# Nanobody variants against a DUF1798 protein

A helical surface that mixes greasy side chains with charged ones poses an awkward problem: a binder has to cover the nonpolar parts without burying charges that have no partner. The site on this DUF1798 domain-containing protein from Bacillaceae was such a surface, with aromatic rings, leucine and methionine lying among acidic and basic residues. All structures and changes in binding described here came from computation, with none measured experimentally.

Target sequence: MKLSEQTEKLNHHLETLRERFEKSEAPSDRKDRSFFNMVKAETAPIYDLLESWERDASAAVKERKASVHPNQVQSTRENMELLLMHSYYLDVRRKRYMELYTSIRYVFDLLLDTLEEEDK

Starting nanobody: EVQLVESGGGLVQPGGSLTLSCAASGSVSDILKTAWYRQAPGKKRELVAGIYIFGFTRYADSVKGRFTISRDNAKNSVYLQMNSLRAEDTAVYYCAVMLLRKQHEWHWGQGTLVTVSS

Predicted complex (target, then binder):
């Protein structure tokens, strides 16, 4: 899968996660095993894609094929990991959630713009 | 507050094995992931292996197939089994945890030295 396709899939996941944050309720018991297993199952493919994305994005930056800074790749990976958990456990205020969301989206959009120019 | 205690470092010959341990205590319920990092003299600290709260693992390419990360939840401990050790594996190995907070919050152990030499 191309880096651009990986980034577009992650962007789609980002929107789905934001919708969950806005429309869901926090679990009444954070230690509920059924809820834990559901979150594990839903996030597994996103964690896999994120690992591939970070590797390929880091390579693209190192090769100067993308205008994104190496620090932005690493911080976006970590911000996405936080956002994944906050989307299910709803343990941060909307303002903070949207700061994470906006930061992640900015890097994805910047990368996609650069890759689109490369493909021309 | 989380405290981390690393153990298992030492001197080993090339091709040998070591098991590193990281025992966590204190406020352990918020740990999102535990990772082993290493730093050789004059080099940047690099990820070696990580294990997430859900049990997913990741490895640096340089250690895949040789190192295995595992977790014992009853002991709040994470282990790094290092096999087929090479001279380039010589480094100080750090256990680190990332806590699920509003912002990134990393906590680091003191480090344990691994030396691979004849």
């Amino acid at each position: 899968m191309k880096l651009s396709e990986q980034t577009e899939k992650l962007n789609h996941h980002l929107e789905t996660l934001r919708e969950r944050f806005e429309k869901s309720e926090a679990p009444s018991d954070r230690k509920d095993r059924s809820f834990f297993n559901m979150v594990k199952a839903e996030t597994a493919p996103i964690y896999d894609l994120l690992e591939s994305w970070e590797r390929d994005a880091s390579a693209a930056v190192k090769e100067r094929k993308a205008s994104v800074h190496p620090n932005q790749v690493q911080s976006t990976r970590e911000n996405m990991e936080l956002l994944l958990m906050h989307s299910y456990y709803l343990d941060v205020r909307r303002k903070r959630y949207m700061e994470l969301y906006t930061s992640i989206r900015y890097v994805f959009d910047l990368l996609l713009d650069t890759l689109e120019e490369e493909d021309k | 507050e989380v405290q981390l205690v690393e153990s298992g470092g030492g001197l080993v010959q090339p091709g040998g094995s070591l098991t590193l341990s990281c025992a966590a205590s204190g406020s352990v319920s918020d740990i999102l992931k535990t990772a082993w990092y290493r730093q050789a003299p004059g080099k940047k600290r690099e990820l070696v292996a990580g294990i997430y709260i859900f049990g997913f693992t990741r490895y640096a390419d340089s250690v895949k197939g040789r190192f295995t990360i595992s977790r014992d939840n009853a002991k709040n401990s994470v282990y790094l089994q290092m096999n087929s050790l090479r001279a380039e594996d010589t480094a100080v190995y750090y256990c680190a945890v990332m806590l699920l907070r509003k912002q990134h919050e990393w906590h680091w152990g003191q480090g344990t030295l691994v030396t691979v030499s004849s």

Numbering is sequential along each chain and follows no antibody scheme. Each step edited the template, meaning the best nanobody up to that point, and was compared with it. Edited residues are always the binder's, and the partners they touched are the target's.

1. Trp106→His changed a CDR3 residue that only grazed the target's Glu78. The variant scored above the starting design and became the template. His106 was just as peripheral, but the loop's other contacts changed: binder Gln103 gained packing and a hydrogen bond with target Arg96, while backbone hydrogen bonds to His86 and Arg96 disappeared. The benefit may therefore have been indirect, with the smaller ring letting CDR3 settle differently.

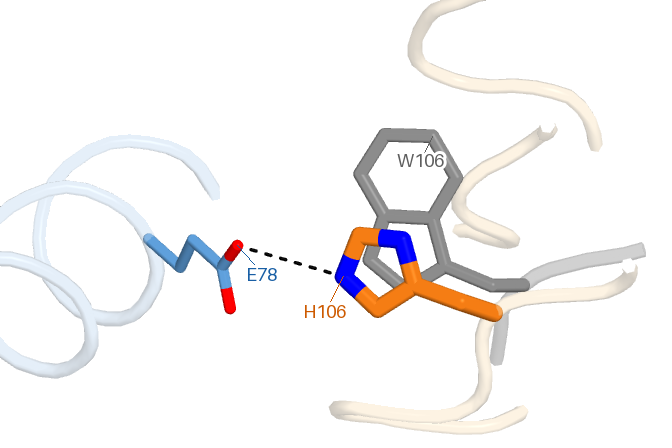
Trp106→His beside target Glu78, with the old side chain in gray, the new one in orange and the target in blue. Dashes in these pictures mark polar contacts in a single prediction; some don't hold up in repeat predictions, and the text doesn't count them.

2. In CDR1, Leu32→Phe enlarged a side chain that rested on target Glu81 and Met85. This scored below the template and was dropped. The ring lay against Leu82 instead, and binder Met98 lost contact with Glu78. In this setting, the extra bulk apparently could not be housed without giving up existing packing.

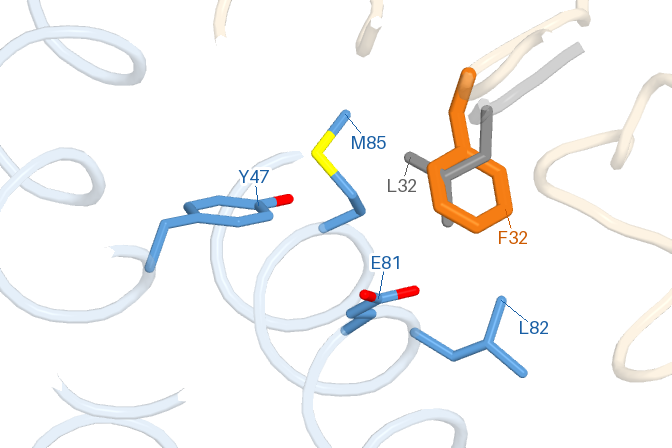
Leu32→Phe among target Tyr47, Glu81, Leu82 and Met85.

3. Phe56→Gly/Gln103→Trp altered two loops. Phe56 in CDR2 had covered target Lys40, Ala44 and Tyr47, while Gln103 had touched target Leu82, Arg96 and Leu100. The pair scored far below the template, and the nanobody could not be placed reliably. Stripping a side chain from one patch or crowding the other could each have been responsible.

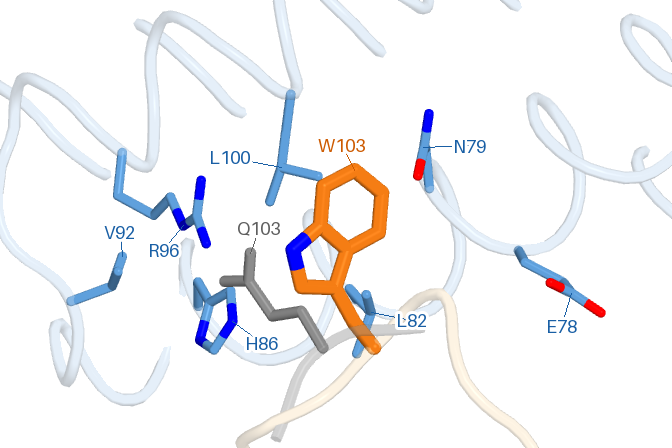
Gln103→Trp laid onto the template's pose, near target Leu82, His86, Arg96 and Leu100.

4. Lys33→Val/Met98→Leu replaced a CDR1 lysine that formed a salt bridge with target Glu81 and a CDR3 methionine that lay against Glu78 and Leu82. The result scored far below the template. No dependable binding geometry emerged. Leaving Glu81 without its countercharge was a plausible cause, although the lysine edit was not tested alone.

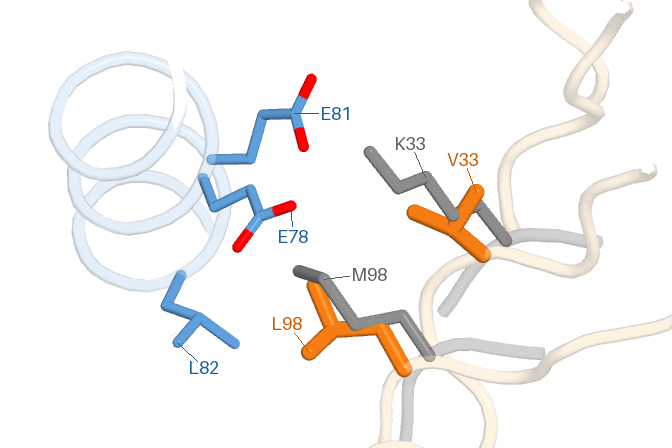
Lys33→Val and Met98→Leu with target Glu78, Glu81 and Leu82.

5. Leu100→Pro/Gln103→Pro put two prolines into CDR3, where binder Leu100 had contacted target Met85 and His86, and Gln103 had hydrogen-bonded to Arg96. It scored far below the template, with its position on the target unresolved. Proline restricts the backbone and removes an amide hydrogen, so the loop may have been unable to take one at position 100, or two so close together.

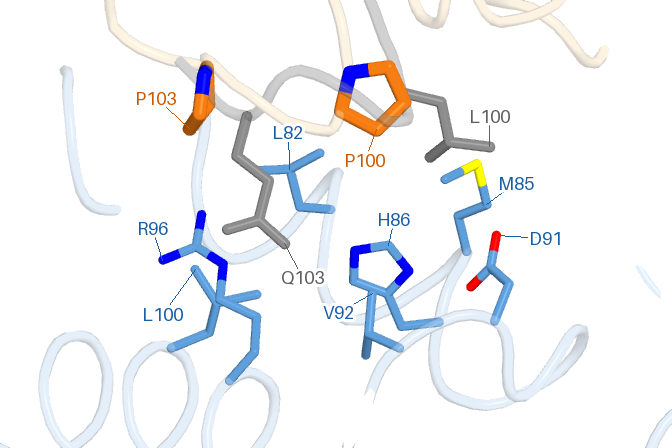
Leu100→Pro and Gln103→Pro near target Leu82, Met85, His86 and Arg96.

6. Phe54→Tyr added a hydroxyl to a CDR2 ring nestled among target Phe36, Val39, Lys40 and Met85. The variant scored level with the template, which was retained. The binder shifted, however, and Tyr54 now met Arg30, Met85, Tyr89 and Asp91, hydrogen-bonding to the aspartate. Meanwhile binder Tyr52 lost its hold on Tyr47 and Arg77, so gains and losses seemed to cancel.

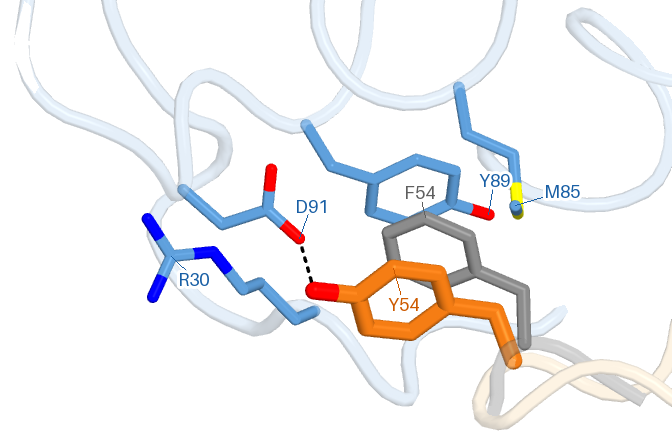
Phe54→Tyr with target Arg30, Met85, Tyr89 and Asp91, the old binder laid onto the new pose.

7. Phe56→Ser/Arg58→His changed the ring lying over target Lys40, Ala44 and Tyr47, along with a CDR2 arginine that paired with target Glu54 but sat close to the like-charged Arg77. The combination scored far below the template and gave no trustworthy pose. Losing nonpolar cover and a salt bridge together probably left CDR2 too little to hold on with.

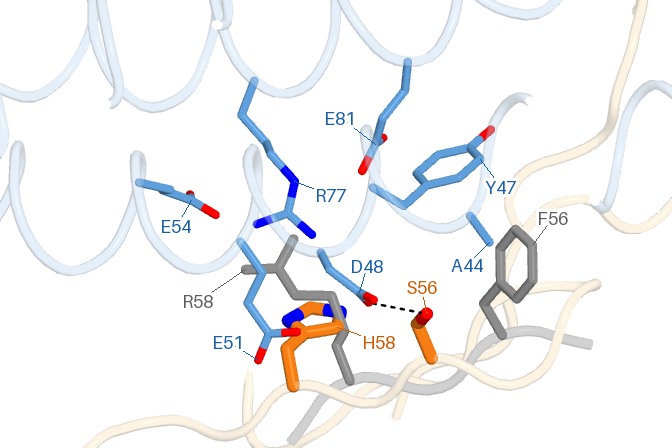
Phe56→Ser and Arg58→His facing target Ala44, Tyr47, Glu54 and Arg77.

8. Arg58→Tyr/Met98→Leu revisited the arginine between target Glu54 and Arg77 and the methionine on Glu78 and Leu82. Scoring above the template, this variant took its place. Tyr58 lay against Glu51 and Arg77, and Leu98 kept both of methionine's partners. A neutral ring may have relieved repulsion from Arg77, though the two edits could not be credited separately. Leucine's acceptance here also cast more suspicion on Lys33→Val in step 4.

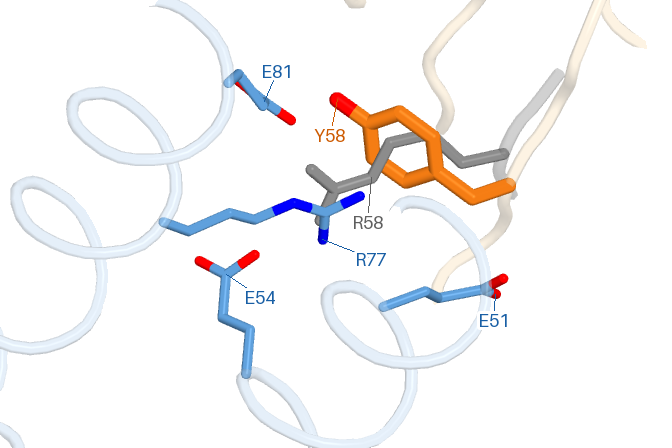
Arg58→Tyr among target Glu51, Glu54, Arg77 and Glu81.

9. Phe56→Leu/Tyr58→Val exchanged two aromatic residues for aliphatic ones. The first had covered target Lys40, Ala44 and Tyr47, and the second Glu51 and Arg77. Together they scored far below the template, and no convincing complex was modelled. Shortening both neighbours at once likely removed too much surface in this arrangement, which said little about either edit alone.

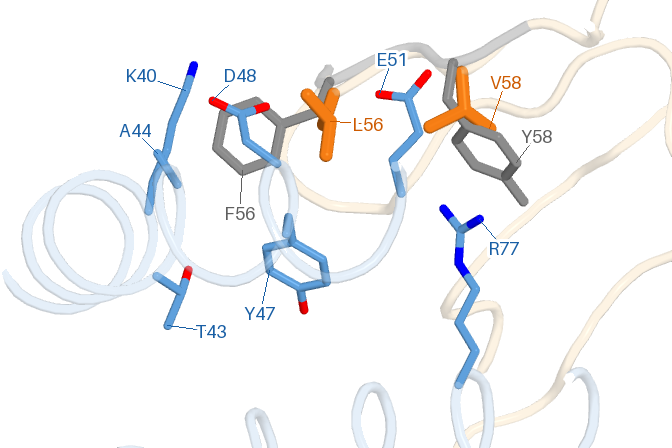
Phe56→Leu and Tyr58→Val laid onto the template's pose, by target Lys40, Tyr47, Glu51 and Arg77.

10. Ile53→Val/Tyr59→Trp/Leu100→Asp involved two marginal residues, Ile53 near target Phe36 and Met85 and Tyr59 near Glu51, plus a leucine in direct contact with Met85. The variant scored far below the template. Its placement was too uncertain to read contacts from. The cost of bringing a carboxylate against methionine was the likeliest explanation, without excluding the other edits.

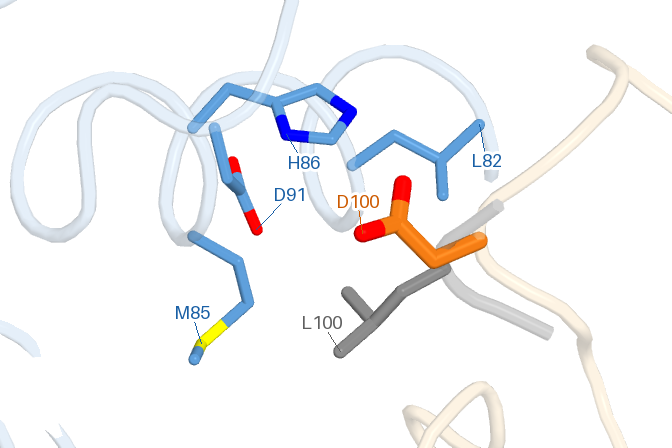
Leu100→Asp near target Leu82, Met85, His86 and Asp91.

11. Leu32→Phe/Leu98→Met replaced one leucine lying on target Glu81 and Met85 and another on Glu78 and Leu82. This scored far below the template. Yet both new residues kept those partners, Phe32 added Tyr47, and the visible loss was only binder Tyr58's contact with Arg77. The contacts did not explain so large a drop.

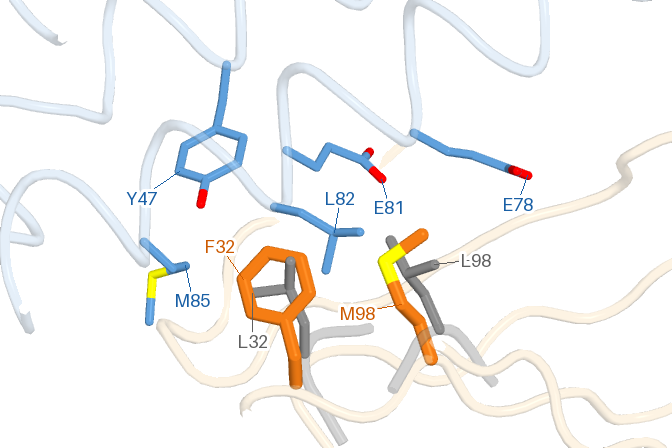
Leu32→Phe and Leu98→Met with target Tyr47, Glu78, Glu81, Leu82 and Met85.

12. Phe54→Tyr/Leu98→Met edited the ring touching target Phe36, Val39, Lys40, Tyr47 and Met85, and again the leucine on Glu78 and Leu82. The pair scored far below the template. Tyr54 once more reached Asp91 in a shifted pose, but Met98 held only Leu82, and binder Leu32 came away from Glu81 and Met85. This sequence differed from that of step 6 only at position 58, suggesting that tyrosine there suited the shifted pose less well than arginine.

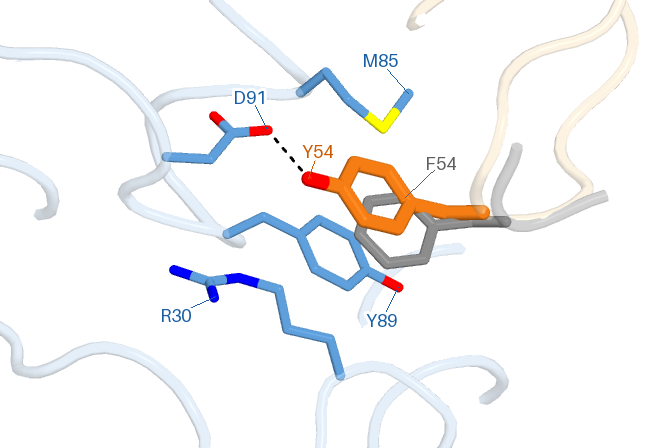
Phe54→Tyr beside target Arg30, Met85, Tyr89 and Asp91, with the old binder superposed on the new pose.

13. Leu32→Phe/Phe54→Tyr/Tyr58→Arg changed the leucine on target Glu81 and Met85, the ring in the patch around Phe36, and the tyrosine on Glu51 and Arg77. The trio scored above the template and was carried forward. In a shifted pose, Tyr54 hydrogen-bonded to Asp91, Phe32 spanned Glu81, Leu82 and Met85, and binder Phe56 moved onto Phe36, Val39 and Met85. Arg58 lay along Tyr47 and formed salt bridges with Asp48 and Glu51. The edits appeared to cooperate, with the shift giving arginine a more acidic setting and the larger residue at 32 keeping contacts that leucine had lost.

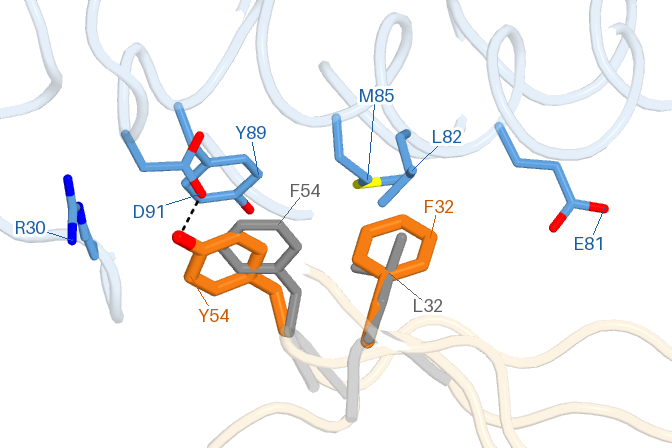
Leu32→Phe and Phe54→Tyr with target Glu81, Met85, Tyr89 and Asp91, the old binder laid onto the new pose.

14. Tyr52→Asn/His106→Arg replaced a CDR2 ring set against target Tyr47 and Glu81 and a histidine that by now hydrogen-bonded to Glu78. The variant scored far below the template and adopted a different pose. Asn52 made a hydrogen bond to Tyr47 without the former packing, and Arg106 scarcely reached Glu78 despite its complementary charge. Loss of the central ring may have unseated the binder, though either edit could have contributed.

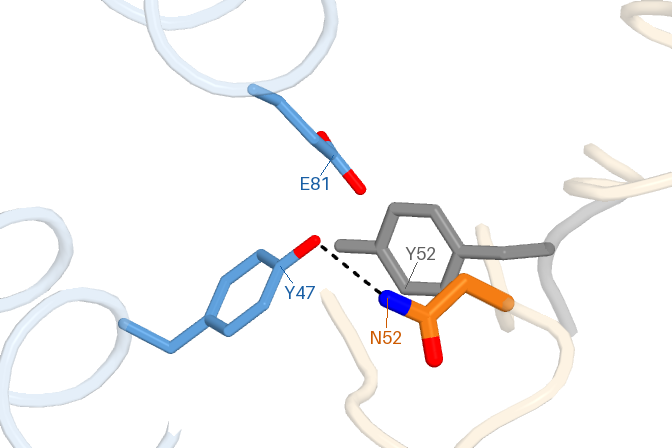
Tyr52→Asn next to target Tyr47 and Glu81.

15. Arg58→Ile put a branched hydrocarbon where arginine had rested on target Tyr47 and paired with Asp48 and Glu51. On its own, this edit scored far below the template. Ile58 merely brushed Arg77, and presumably lacked both the reach and the charge to engage the acidic pair.

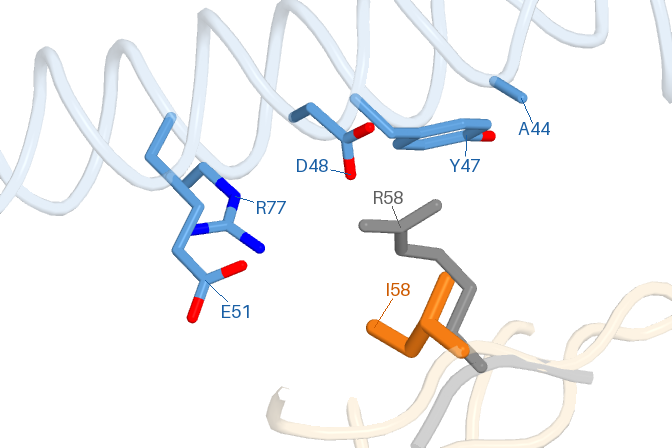
Arg58→Ile with target Tyr47, Asp48, Glu51 and Arg77.

16. Phe56→Leu/Gln103→Pro changed a ring now surrounded by target Phe36, Val39, Lys40, Met85 and Tyr89, and a glutamine touching Leu82 and Arg96. It scored above the template, and both edits were kept. Leu56 retained Phe36 and Lys40, Pro103 retained Leu82, and binder Tyr52 and Tyr54 both gained contact with Met85. The smaller leucine may have let its neighbours close in, or proline may have steadied CDR3. Each had appeared in a poorly scoring pair earlier, so their effects seemed to depend on the pose and the accompanying edits.

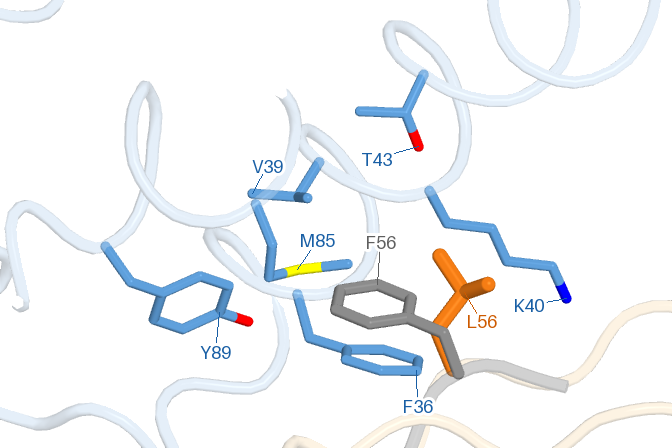
Phe56→Leu among target Phe36, Val39, Lys40, Met85 and Tyr89.

17. Arg58→Val returned to the arginine that lay across target Tyr47 and bridged Asp48 and Glu51. The variant scored far below the template. Valine made only glancing contact with Tyr47 and offered nothing to either carboxylate, supporting the inference that this pose relied on a long, positive side chain here.

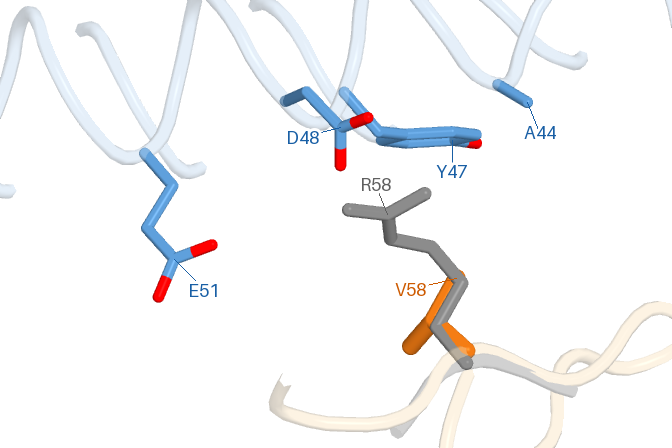
Arg58→Val facing target Ala44, Tyr47, Asp48 and Glu51.

18. Tyr52→Phe/Leu98→Gln/Leu99→Phe altered three residues. Tyr52 had touched target Tyr47 and Met85 and hydrogen-bonded to Glu81, Leu98 had lain on Glu78 and Glu81, and Leu99 had skimmed Leu82. The variant scored about even with the template and was not adopted. Phe52 packed against Tyr47 and Glu81, Gln98 hardly met Glu78, and Phe99 found no consistent partner. The ring at 52 thus seemed more important than its hydroxyl, although the edits could have offset one another.

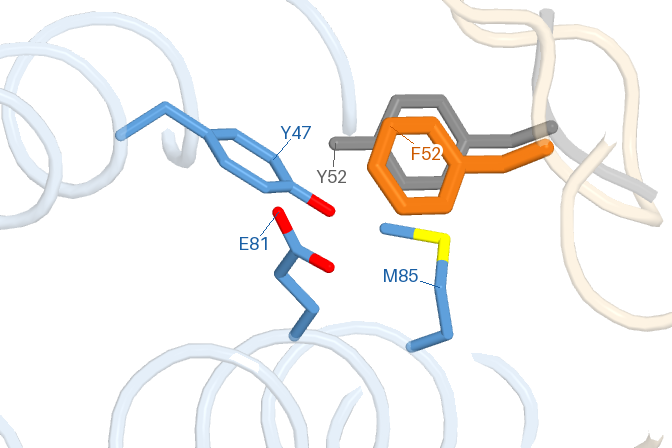
Tyr52→Phe beside target Tyr47, Glu81 and Met85.

The best design overall was the variant from step 16, which differed from the start by Leu32→Phe/Phe54→Tyr/Phe56→Leu/Met98→Leu/Gln103→Pro/Trp106→His. It scored far above the starting nanobody, and its interface was predicted with confidence.

Final nanobody: EVQLVESGGGLVQPGGSLTLSCAASGSVSDIFKTAWYRQAPGKKRELVAGIYIYGLTRYADSVKGRFTISRDNAKNSVYLQMNSLRAEDTAVYYCAVLLLRKPHEHHWGQGTLVTVSS

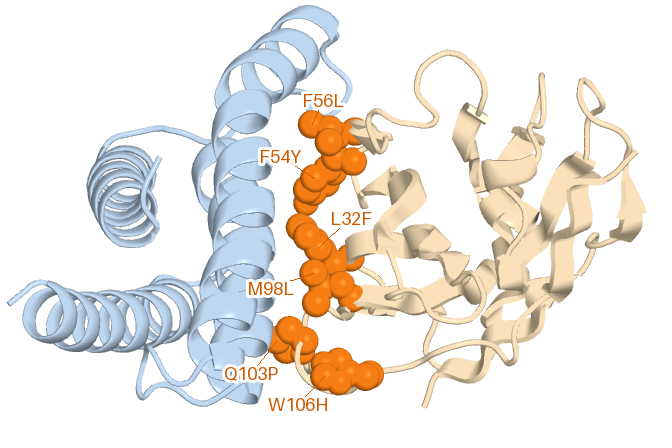
The whole final complex, with the target in pale blue, the binder in pale orange and side chains that differ from the start as orange spheres.

The predictions favored a nonpolar centre with well-matched polar contacts around it. In the binder, aromatic rings at 32, 52 and 54 gathered around target Met85, while leucine at 56 sufficed to cover target Phe36 and Lys40. Around that centre, binder Tyr54 hydrogen-bonded to Asp91, Lys33 paired with Glu81, and Arg58 bridged Asp48 and Glu51. Arg58 had the clearest support, since two single edits isolated it. Phe32 and Tyr54 were favored as a set with Arg58, and neither helped when introduced singly. In CDR3, Leu98 and Pro103 supplied compact packing against the target helix bearing Glu78, Glu81 and Leu82, and His104 and His106 added hydrogen bonds to the same helix.

The predictions argued against short hydrophobic residues at binder position 58. With less certainty, because the edits came in groups, they also disfavored removing the charge at 33 or the ring at 52, cutting 56 down to glycine or serine, and placing proline or aspartate at 100. Several of these preferences depended on how the nanobody sat, so edits in CDR1 and CDR2 were best judged together.